Nanobody designs against a phosphopantetheine-binding protein

The surface covered by the binder is a mostly nonpolar patch on the target's helices, edged by loops that bring in an acidic side chain and exposed backbone. The target is a phosphopantetheine-binding protein from the Terrabacteria group, and the sequence used may be one domain of it. Proteins of this family typically carry reaction intermediates on a flexible phosphopantetheine arm. The binder is a nanobody. Every structure and every binding result here was computed, not measured, and any of them could be wrong.

Target sequence: MNIPANTDAVRAYERLLVGLARAAGRQEQDRVLIETPLRDLGFESVSLVALYGAVERALGMEWSETVPQEALRSIAAMAVYLAETEGMPS

Starting nanobody sequence: QVQLVESGGGLVQAGGSLRLSCTASGRTSGNYLTAWFRQAPGKERDRVSAINYKGLITWYHDSVKGRFTISRDNAKNTVYLQMNSLKPEDTAVYYCAARRGFNIFNPEPYDYWGQGTQVTVSS

Backbone model:
């Protein structure tokens, strides 16, 4: 039986993503709901692109052309994807 | 084509502190992860701590959490390991290592290694 290995990784990426999301659009919220779809937190096309770029800069990575849309839906989904993936050169 | 040099090791009494430095030279323009490993005689080499390229994400082995702090100063191409509350079981040769990538939690092998610096913690 395999136990999910990367709880520490997921939580580290969640903390990073919360900080980036606050900087990009929701700075004054007492907390960012990590399971809530980003569009329901007030992100739209321009601010989503800005958030994805901020992640790339903070991590020194590039998003894969094949990243699943569900991985980009929420902070929690993005954190799981990042914890399970190694950044790819373009 | 990246060279890593550790410094800051030495002899210290239990409860004491040391700060290790790992300075990179050569082709350092890439996005490098850096980790500290240690190896005591007769033991396997274990990863102690790791830090991503920007210094924003860190990892610590459970045996050092709360006592060791990893940090980096990219202007100096240097990664530090602040070791507080040292114990005799921390005695080992400490190595810094680097590889390209962003995910410090991925167990992939590191490509570049320093020569190591001895840390000895006496009772």
């Amino acid at each position: 039986m395999n136990i999910p290995a990367n709880t520490d990784a997921v939580r580290a990426y969640e903390r990073l993503l919360v900080g980036l999301a606050r900087a990009a659009g929701r700075q004054e919220q007492d907390r960012v709901l990590i399971e809530t779809p980003l569009r329901d937190l007030g992100f739209e096309s321009v601010s989503l692109v800005a958030l994805y770029g901020a992640v790339e800069r903070a991590l020194g990575m590039e998003w894969s052309e094949t990243v699943p849309q569900e991985a980009l839906r929420s902070i929690a989904a993005m954190a799981v994807y990042l914890a399970e993936t190694e950044g790819m050169p373009s | 084509q990246v060279q890593l040099v550790e410094s800051g090791g030495g002899l210290v009494q239990a409860g004491g502190s040391l700060r290790l430095s790992c300075t990179a030279s050569g082709r350092t323009s890439g996005n490098y992860l850096t980790a500290w490993f240690r190896q005591a005689p007769g033991k396997e080499r274990d990863r102690v701590s790791a830090i991503n390229y920007k210094g924003l994400i860190t990892w610590y082995h459970d045996s050092v959490k709360g006592r060791f702090t990893i940090s980096r100063d990219n202007a100096k191409n240097t990664v530090y390991l602040q070791m507080n509350s040292l114990k005799p079981e921390d005695t080992a040769v400490y190595y810094c290592a680097a590889r390209r990538g962003f995910n410090i939690f991925n167990p992939e092998p590191y490509d570049y290694w320093g020569q190591g610096t001895q840390v000895t913690v006496s009772s």

Residues are numbered sequentially along each chain as shown. On the target, Y13, L16, A58, L59 and L82 supply much of the nonpolar surface, D8 and E86 supply acidic groups, and G60, A83 and T85 offer backbone for hydrogen bonding. The starting nanobody reached this patch mainly through CDR3. Its F102 lay against target Y13, L59, M61, L82, T85 and G87, its F105 covered D8, A9, A12 and Y13, and its N103 hydrogen-bonded to Y13 and to the backbone of L82, A83 and T85. Binder R99 formed a salt bridge with target E86. This nanobody was the first baseline.

The first design carried three CDR3 mutations, R100I, G101R and F105Y. In the baseline, R100 had no steady contact with the target, G101 only brushed E86, and F105 sat on D8, A9, A12 and Y13. Predicted binding was much weaker, and the baseline stayed. The model gave no reliable placement for the new side chains, so their contacts cannot be read, and the three effects cannot be separated here.

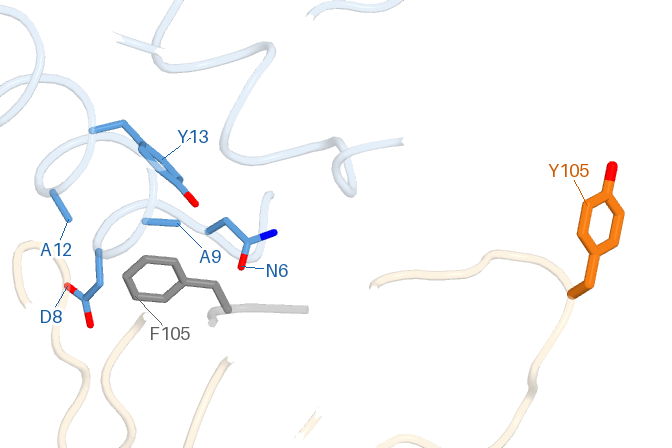
Close-up of F105Y laid onto the earlier design's pose, with the old side chain gray, the new one orange and target residues N6, D8, A9, A12 and Y13 blue. Throughout, dashed lines are the polar contacts of just the one model drawn; the discussion ignores those that don't recur across predictions.

Mutation K54I changed a CDR2 lysine that rested against target A58. The calculation disfavored it, and K54 was kept. No dependable position was predicted for I54. One possible reason is that isoleucine has no polar group to offer beside the exposed backbone there.

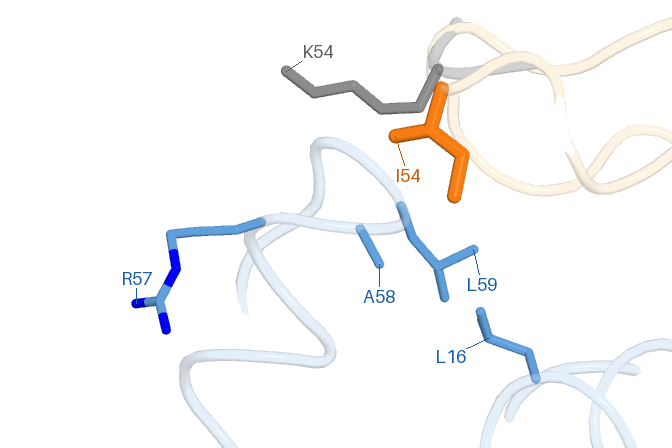
Close-up of K54I laid onto the earlier design's pose, with target residues L16, R57, A58 and L59.

F105Y was then tried alone, on the phenylalanine that covered target D8, A9, A12 and Y13. Predicted affinity fell, though less drastically than with the triple mutation, and F105 remained. The tyrosine's contacts could not be read with confidence. Its added hydroxyl may be poorly suited to a site that includes two alanines.

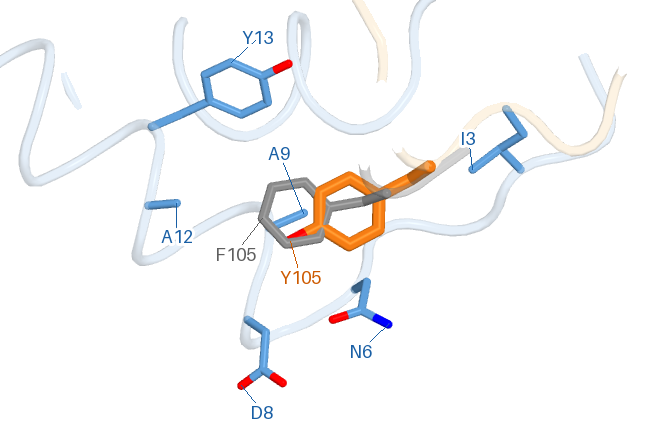
Close-up of F105Y, with target residues I3, N6, D8, A9, A12 and Y13.

R100E reversed the charge of a CDR3 side chain that had no steady target contact. Predicted binding was essentially unchanged, and the baseline kept R100. E100 made only a light touch on target P89, while binder I57 gained a contact with L16. With so little contact at the start, there was probably little for the mutation to lose.

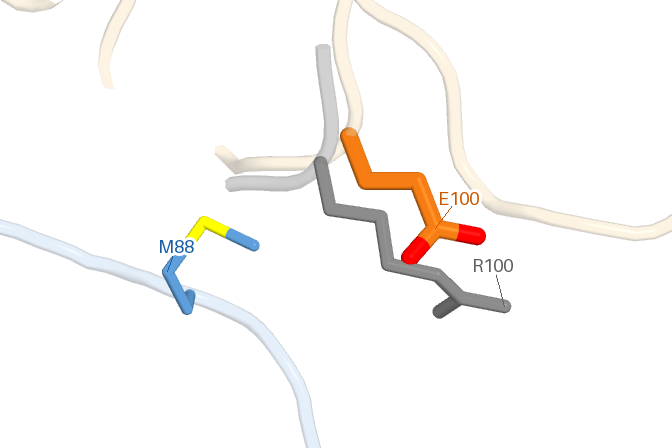
Close-up of R100E, with target residue M88.

R99L replaced the CDR3 arginine that formed a salt bridge with target E86. The mutation is predicted to weaken binding severely, so R99 stayed. L99 had no trustworthy placement, but leucine carries no charge and cannot form that salt bridge, which probably accounts for at least part of the loss.

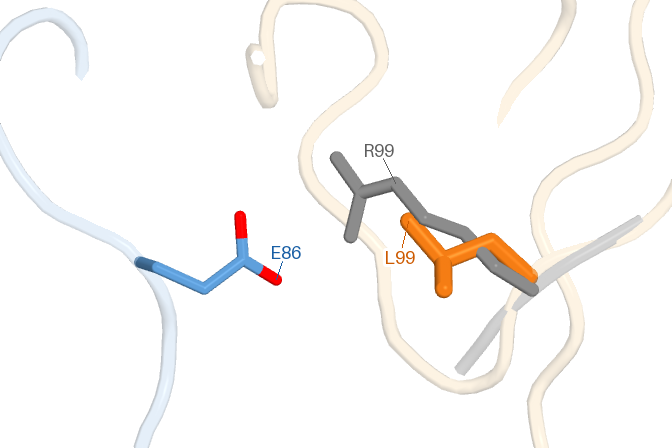
Close-up of R99L laid onto the earlier design's pose, with target residue E86.

F102W enlarged the aromatic side chain that lay against target Y13, L59, M61, L82, T85 and G87. Predicted binding was stronger, and W102 entered the baseline. The tryptophan kept all six neighbors. Elsewhere, binder I57 now reached L16 and W59 both hydrogen-bonded to D8 and lay against it, while N31 lost its packing against G60. The larger aromatic surface probably suits this mostly nonpolar pocket.

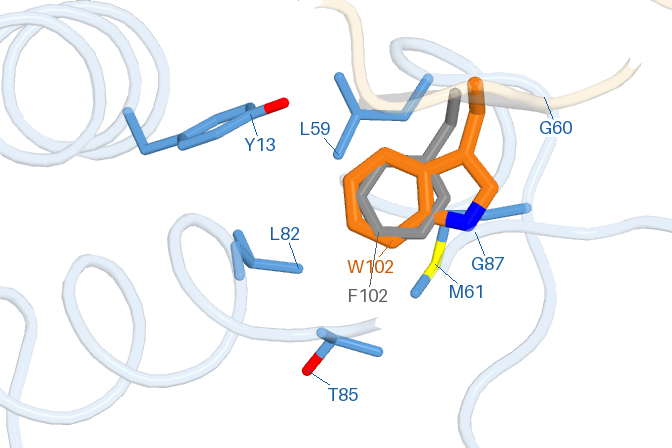
Close-up of F102W, with target residues Y13, L59, G60, M61, L82, T85 and G87.

E108T removed a CDR3 glutamate that stood close to target E86, an unfavorable pairing of like charges. The calculation favored the mutation, and T108 was carried forward. The threonine touched E86 only lightly, so relief from charge repulsion is a likelier explanation than any new contact.

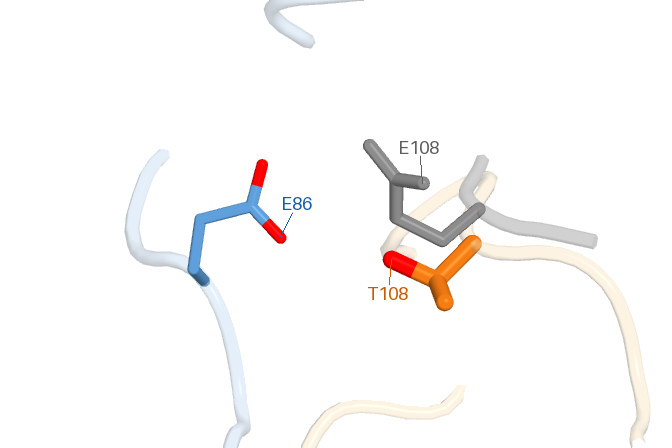
Close-up of E108T, with target residue E86.

L56W put a much larger side chain at a CDR2 position where leucine rested on target A58. Predicted binding was reduced, and L56 was retained. W56 still met A58 and also reached L16, so the listed contacts do not explain the drop. The extra bulk may carry a cost that they do not show.

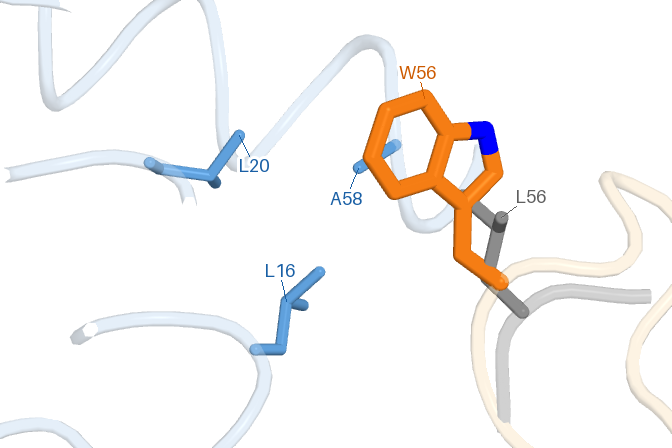
Close-up of L56W, with target residues L16, L20 and A58.

The next design combined N31V, R99N and N106Q. In the baseline, N31 hydrogen-bonded to the backbone of target G60, R99 now only grazed G87, and N106 both hydrogen-bonded to E86 and lay against it. Predicted affinity fell sharply, and none of the three was kept. No reliable contacts were predicted for the new residues. Valine cannot replace the side-chain hydrogen bond of N31, but the design does not show which mutation did the damage.

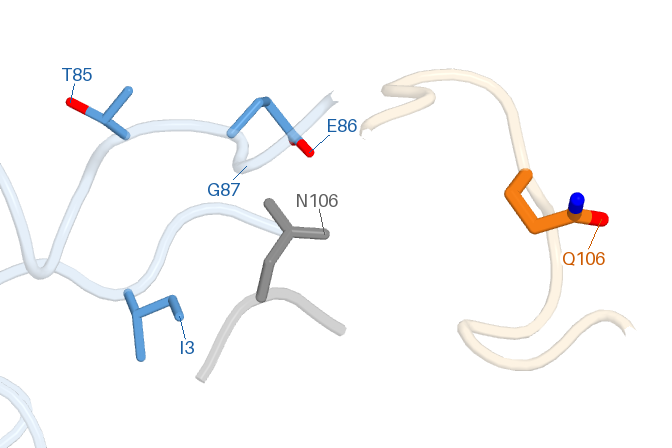
Close-up of N106Q laid onto the earlier design's pose, with target residues I3, T85, E86 and G87.

I104Y placed a large, partly polar ring where the CDR3 isoleucine only grazed target Y13. The calculation strongly disfavored it, and I104 stayed. The tyrosine's position could not be trusted. Since the isoleucine had little contact to lose, the added size or polarity is the likelier problem.

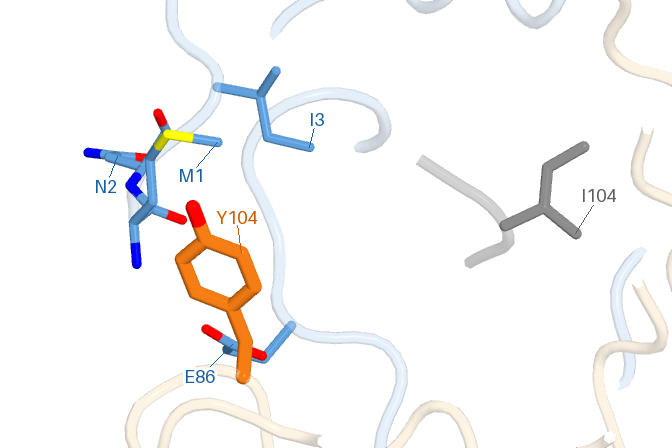
Close-up of I104Y laid onto the earlier design's pose, with target residues M1, N2, I3 and E86.

N106S shortened the CDR3 side chain that hydrogen-bonded to target E86 and rested against it. Predicted binding was improved, and S106 joined the baseline. The serine stayed against E86, but its side chain now hydrogen-bonded to that residue's backbone. A small polar group may fit this spot better than a longer one.

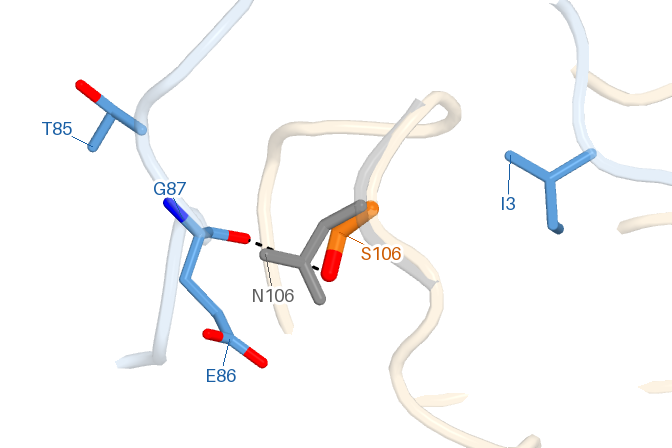
Close-up of N106S, with target residues I3, T85, E86 and G87.

Three mutations came together in the following design: K54N, R100E and T108V. Before them, K54 rested on target A58, R100 lay against P89, and T108 hydrogen-bonded to E86. The combination is predicted to strengthen binding, and all three were carried forward. N54 hydrogen-bonded to the backbone of A58, E100 kept the contact with P89, and V108 lay against E86 and M88. Binder Y53 also gained a hydrogen bond to the backbone of R57 and contacts with L59 and G60. Valine's nonpolar side chain is a reasonable match for M88, but the gain cannot be assigned to any one mutation.

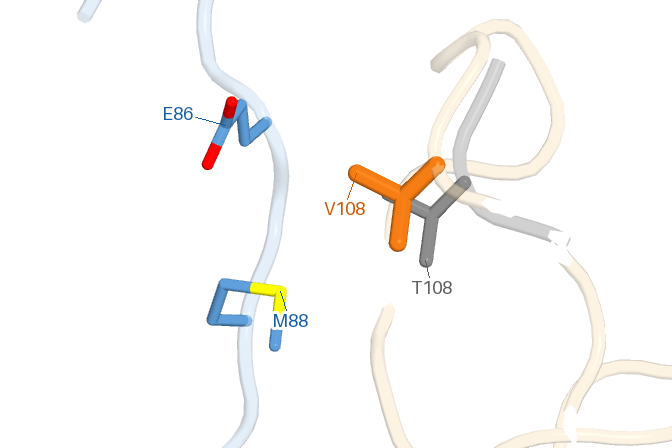
Close-up of T108V, with target residues E86 and M88.

N103F altered a CDR3 asparagine that rested on target Y13, hydrogen-bonded to it, and also hydrogen-bonded to the backbone of L82, A83 and T85. Predicted binding was far weaker, so N103 was kept. F103 had no reliable placement. The phenylalanine side chain lacks the amide needed for those hydrogen bonds, which is the probable cause.

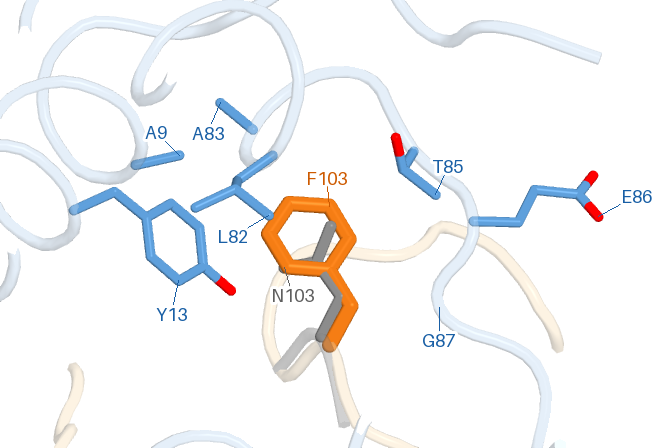
Close-up of N103F laid onto the earlier design's pose, with target residues A9, Y13, L82, A83, T85, E86 and G87.

L33V trimmed a CDR1 side chain with no steady contact with the target. Predicted affinity barely moved, and L33 was left in place. V33 made no steady contact either, in keeping with a position that has little direct part in the interface.

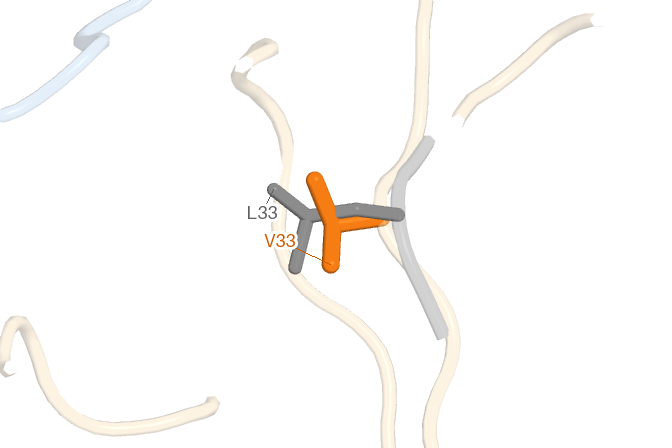
Close-up of L33V, with no target residue close enough to be drawn.

W102F returned phenylalanine to position 102, where the tryptophan met target Y13, L59, M61, L82, T85 and G87 and shared a backbone-to-backbone hydrogen bond with G87. The reversal is predicted to weaken binding, and W102 stayed. F102 kept L59, M61, L82 and T85 and met E86, but it lost Y13. Several contacts with E86 and G60 appeared, including the R99 salt bridge, while W59 lost D8 and E100 lost P89. The smaller aromatic surface probably contributed to the drop.

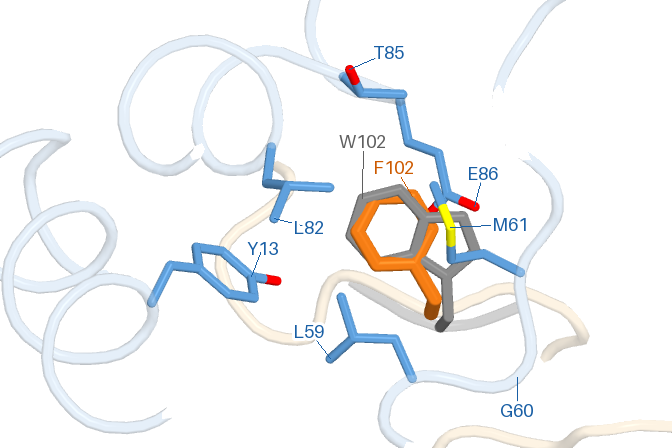
Close-up of W102F, with target residues Y13, L59, G60, M61, L82, T85 and E86.

P107S changed a CDR3 proline that rested against target I3. Predicted binding was about the same, and P107 was retained. S107 had no steady contact with the target, so the proline's contact with I3 probably contributes little.

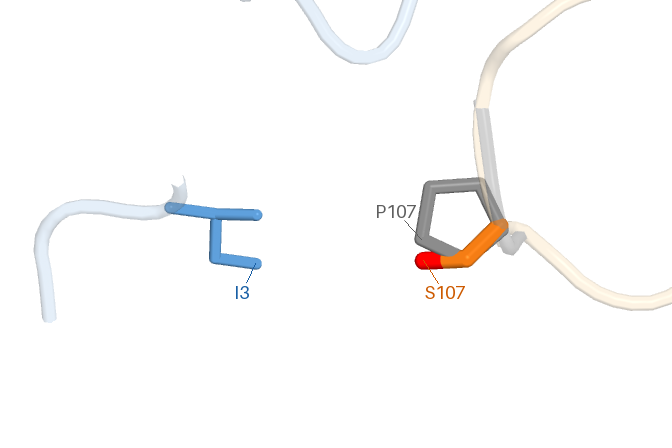
Close-up of P107S, with target residue I3.

N31K introduced a positive charge in CDR1, where asparagine by now touched target G60 only lightly. The calculation found no clear difference, and N31 stayed. The lysine's contact with G60 was just as slight, so the added charge seems to have found no useful partner.

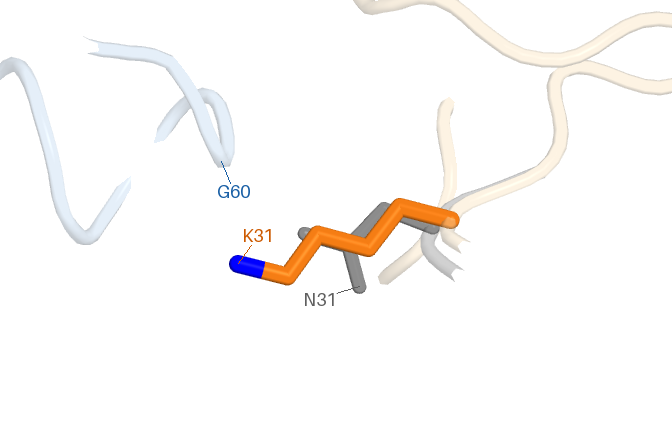
Close-up of N31K, with target residue G60.

N103T tested a smaller polar side chain in place of the asparagine bonded to target Y13 and to the backbone of L82, A83 and T85. Predicted affinity dropped steeply, and N103 was kept. T103 could not be placed reliably. Threonine can hydrogen-bond through its hydroxyl, but it has no amide, and that group seems to be what this position needs.

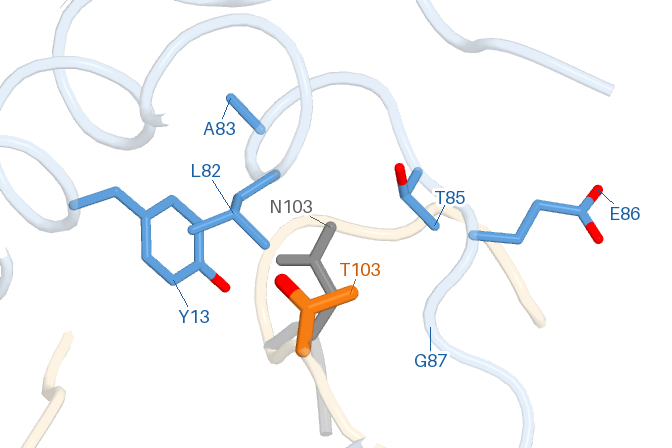
Close-up of N103T laid onto the earlier design's pose, with target residues Y13, L82, A83, T85, E86 and G87.

G101S added a small side chain to a CDR3 glycine that lightly touched target G87, M88 and P89. It is predicted to weaken binding greatly, and G101 remained. S101 had no steady contact, the whole binder shifted in the model, W59 lost D8, and W102 lost Y13. There may be no room for even a small side chain here.

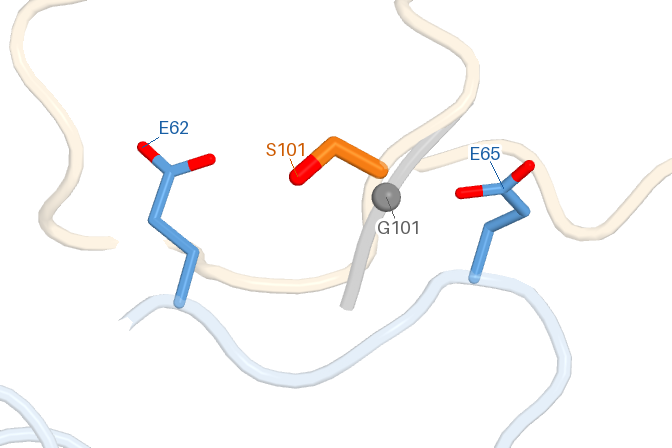
Close-up of G101S, with the old binder laid onto the new pose and target residues E62 and E65.

The best design overall was therefore the one that added K54N, R100E and T108V to the earlier F102W, E108T and N106S. Compared with the starting nanobody, it carries K54N, R100E, F102W, N106S and E108V, and its predicted binding is far stronger. The model is confident in its interface, though whether it binds in reality is unknown.

Sequence of the best design: QVQLVESGGGLVQAGGSLRLSCTASGRTSGNYLTAWFRQAPGKERDRVSAINYNGLITWYHDSVKGRFTISRDNAKNTVYLQMNSLKPEDTAVYYCAAREGWNIFSPVPYDYWGQGTQVTVSS

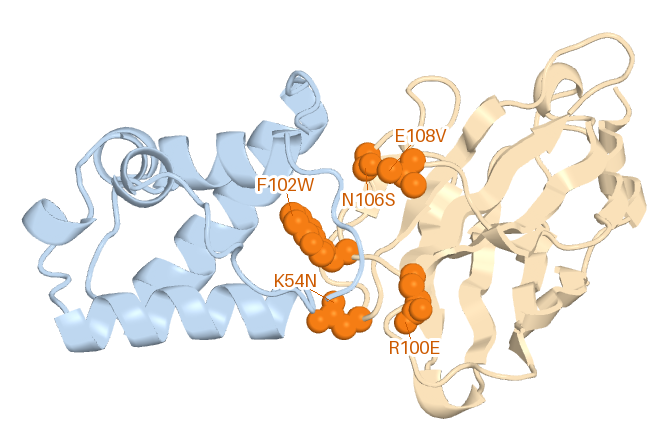
The whole final complex, with the target pale blue, the binder pale orange, and the side chains that differ from the start shown as orange spheres.

For this target, the predictions favor an interface built around CDR3. Position 102 wants a large aromatic side chain against Y13, L59, M61 and L82, and tryptophan was favored over phenylalanine in both directions. Position 103 wants asparagine, whose amide serves Y13 and the nearby backbone; both replacements were strongly disfavored. Position 105 wants phenylalanine rather than tyrosine against A9, A12 and Y13.

Near target E86, the predictions favor a small polar residue at 106 and removal of the glutamate at 108. Valine at 108 and asparagine at 54 belong to the best design, but they arrived together with E100, so their separate value is unproven. R99 mattered greatly in the starting design through its salt bridge with E86, yet that bridge is absent from the best design's main contacts, so its importance there is less certain.

The predictions advise against adding a side chain at G101, a tyrosine at 104, a tryptophan at 56 or an isoleucine at 54. Positions 31, 33 and 107 tolerated the single changes tried, which makes them less promising places to look for large gains.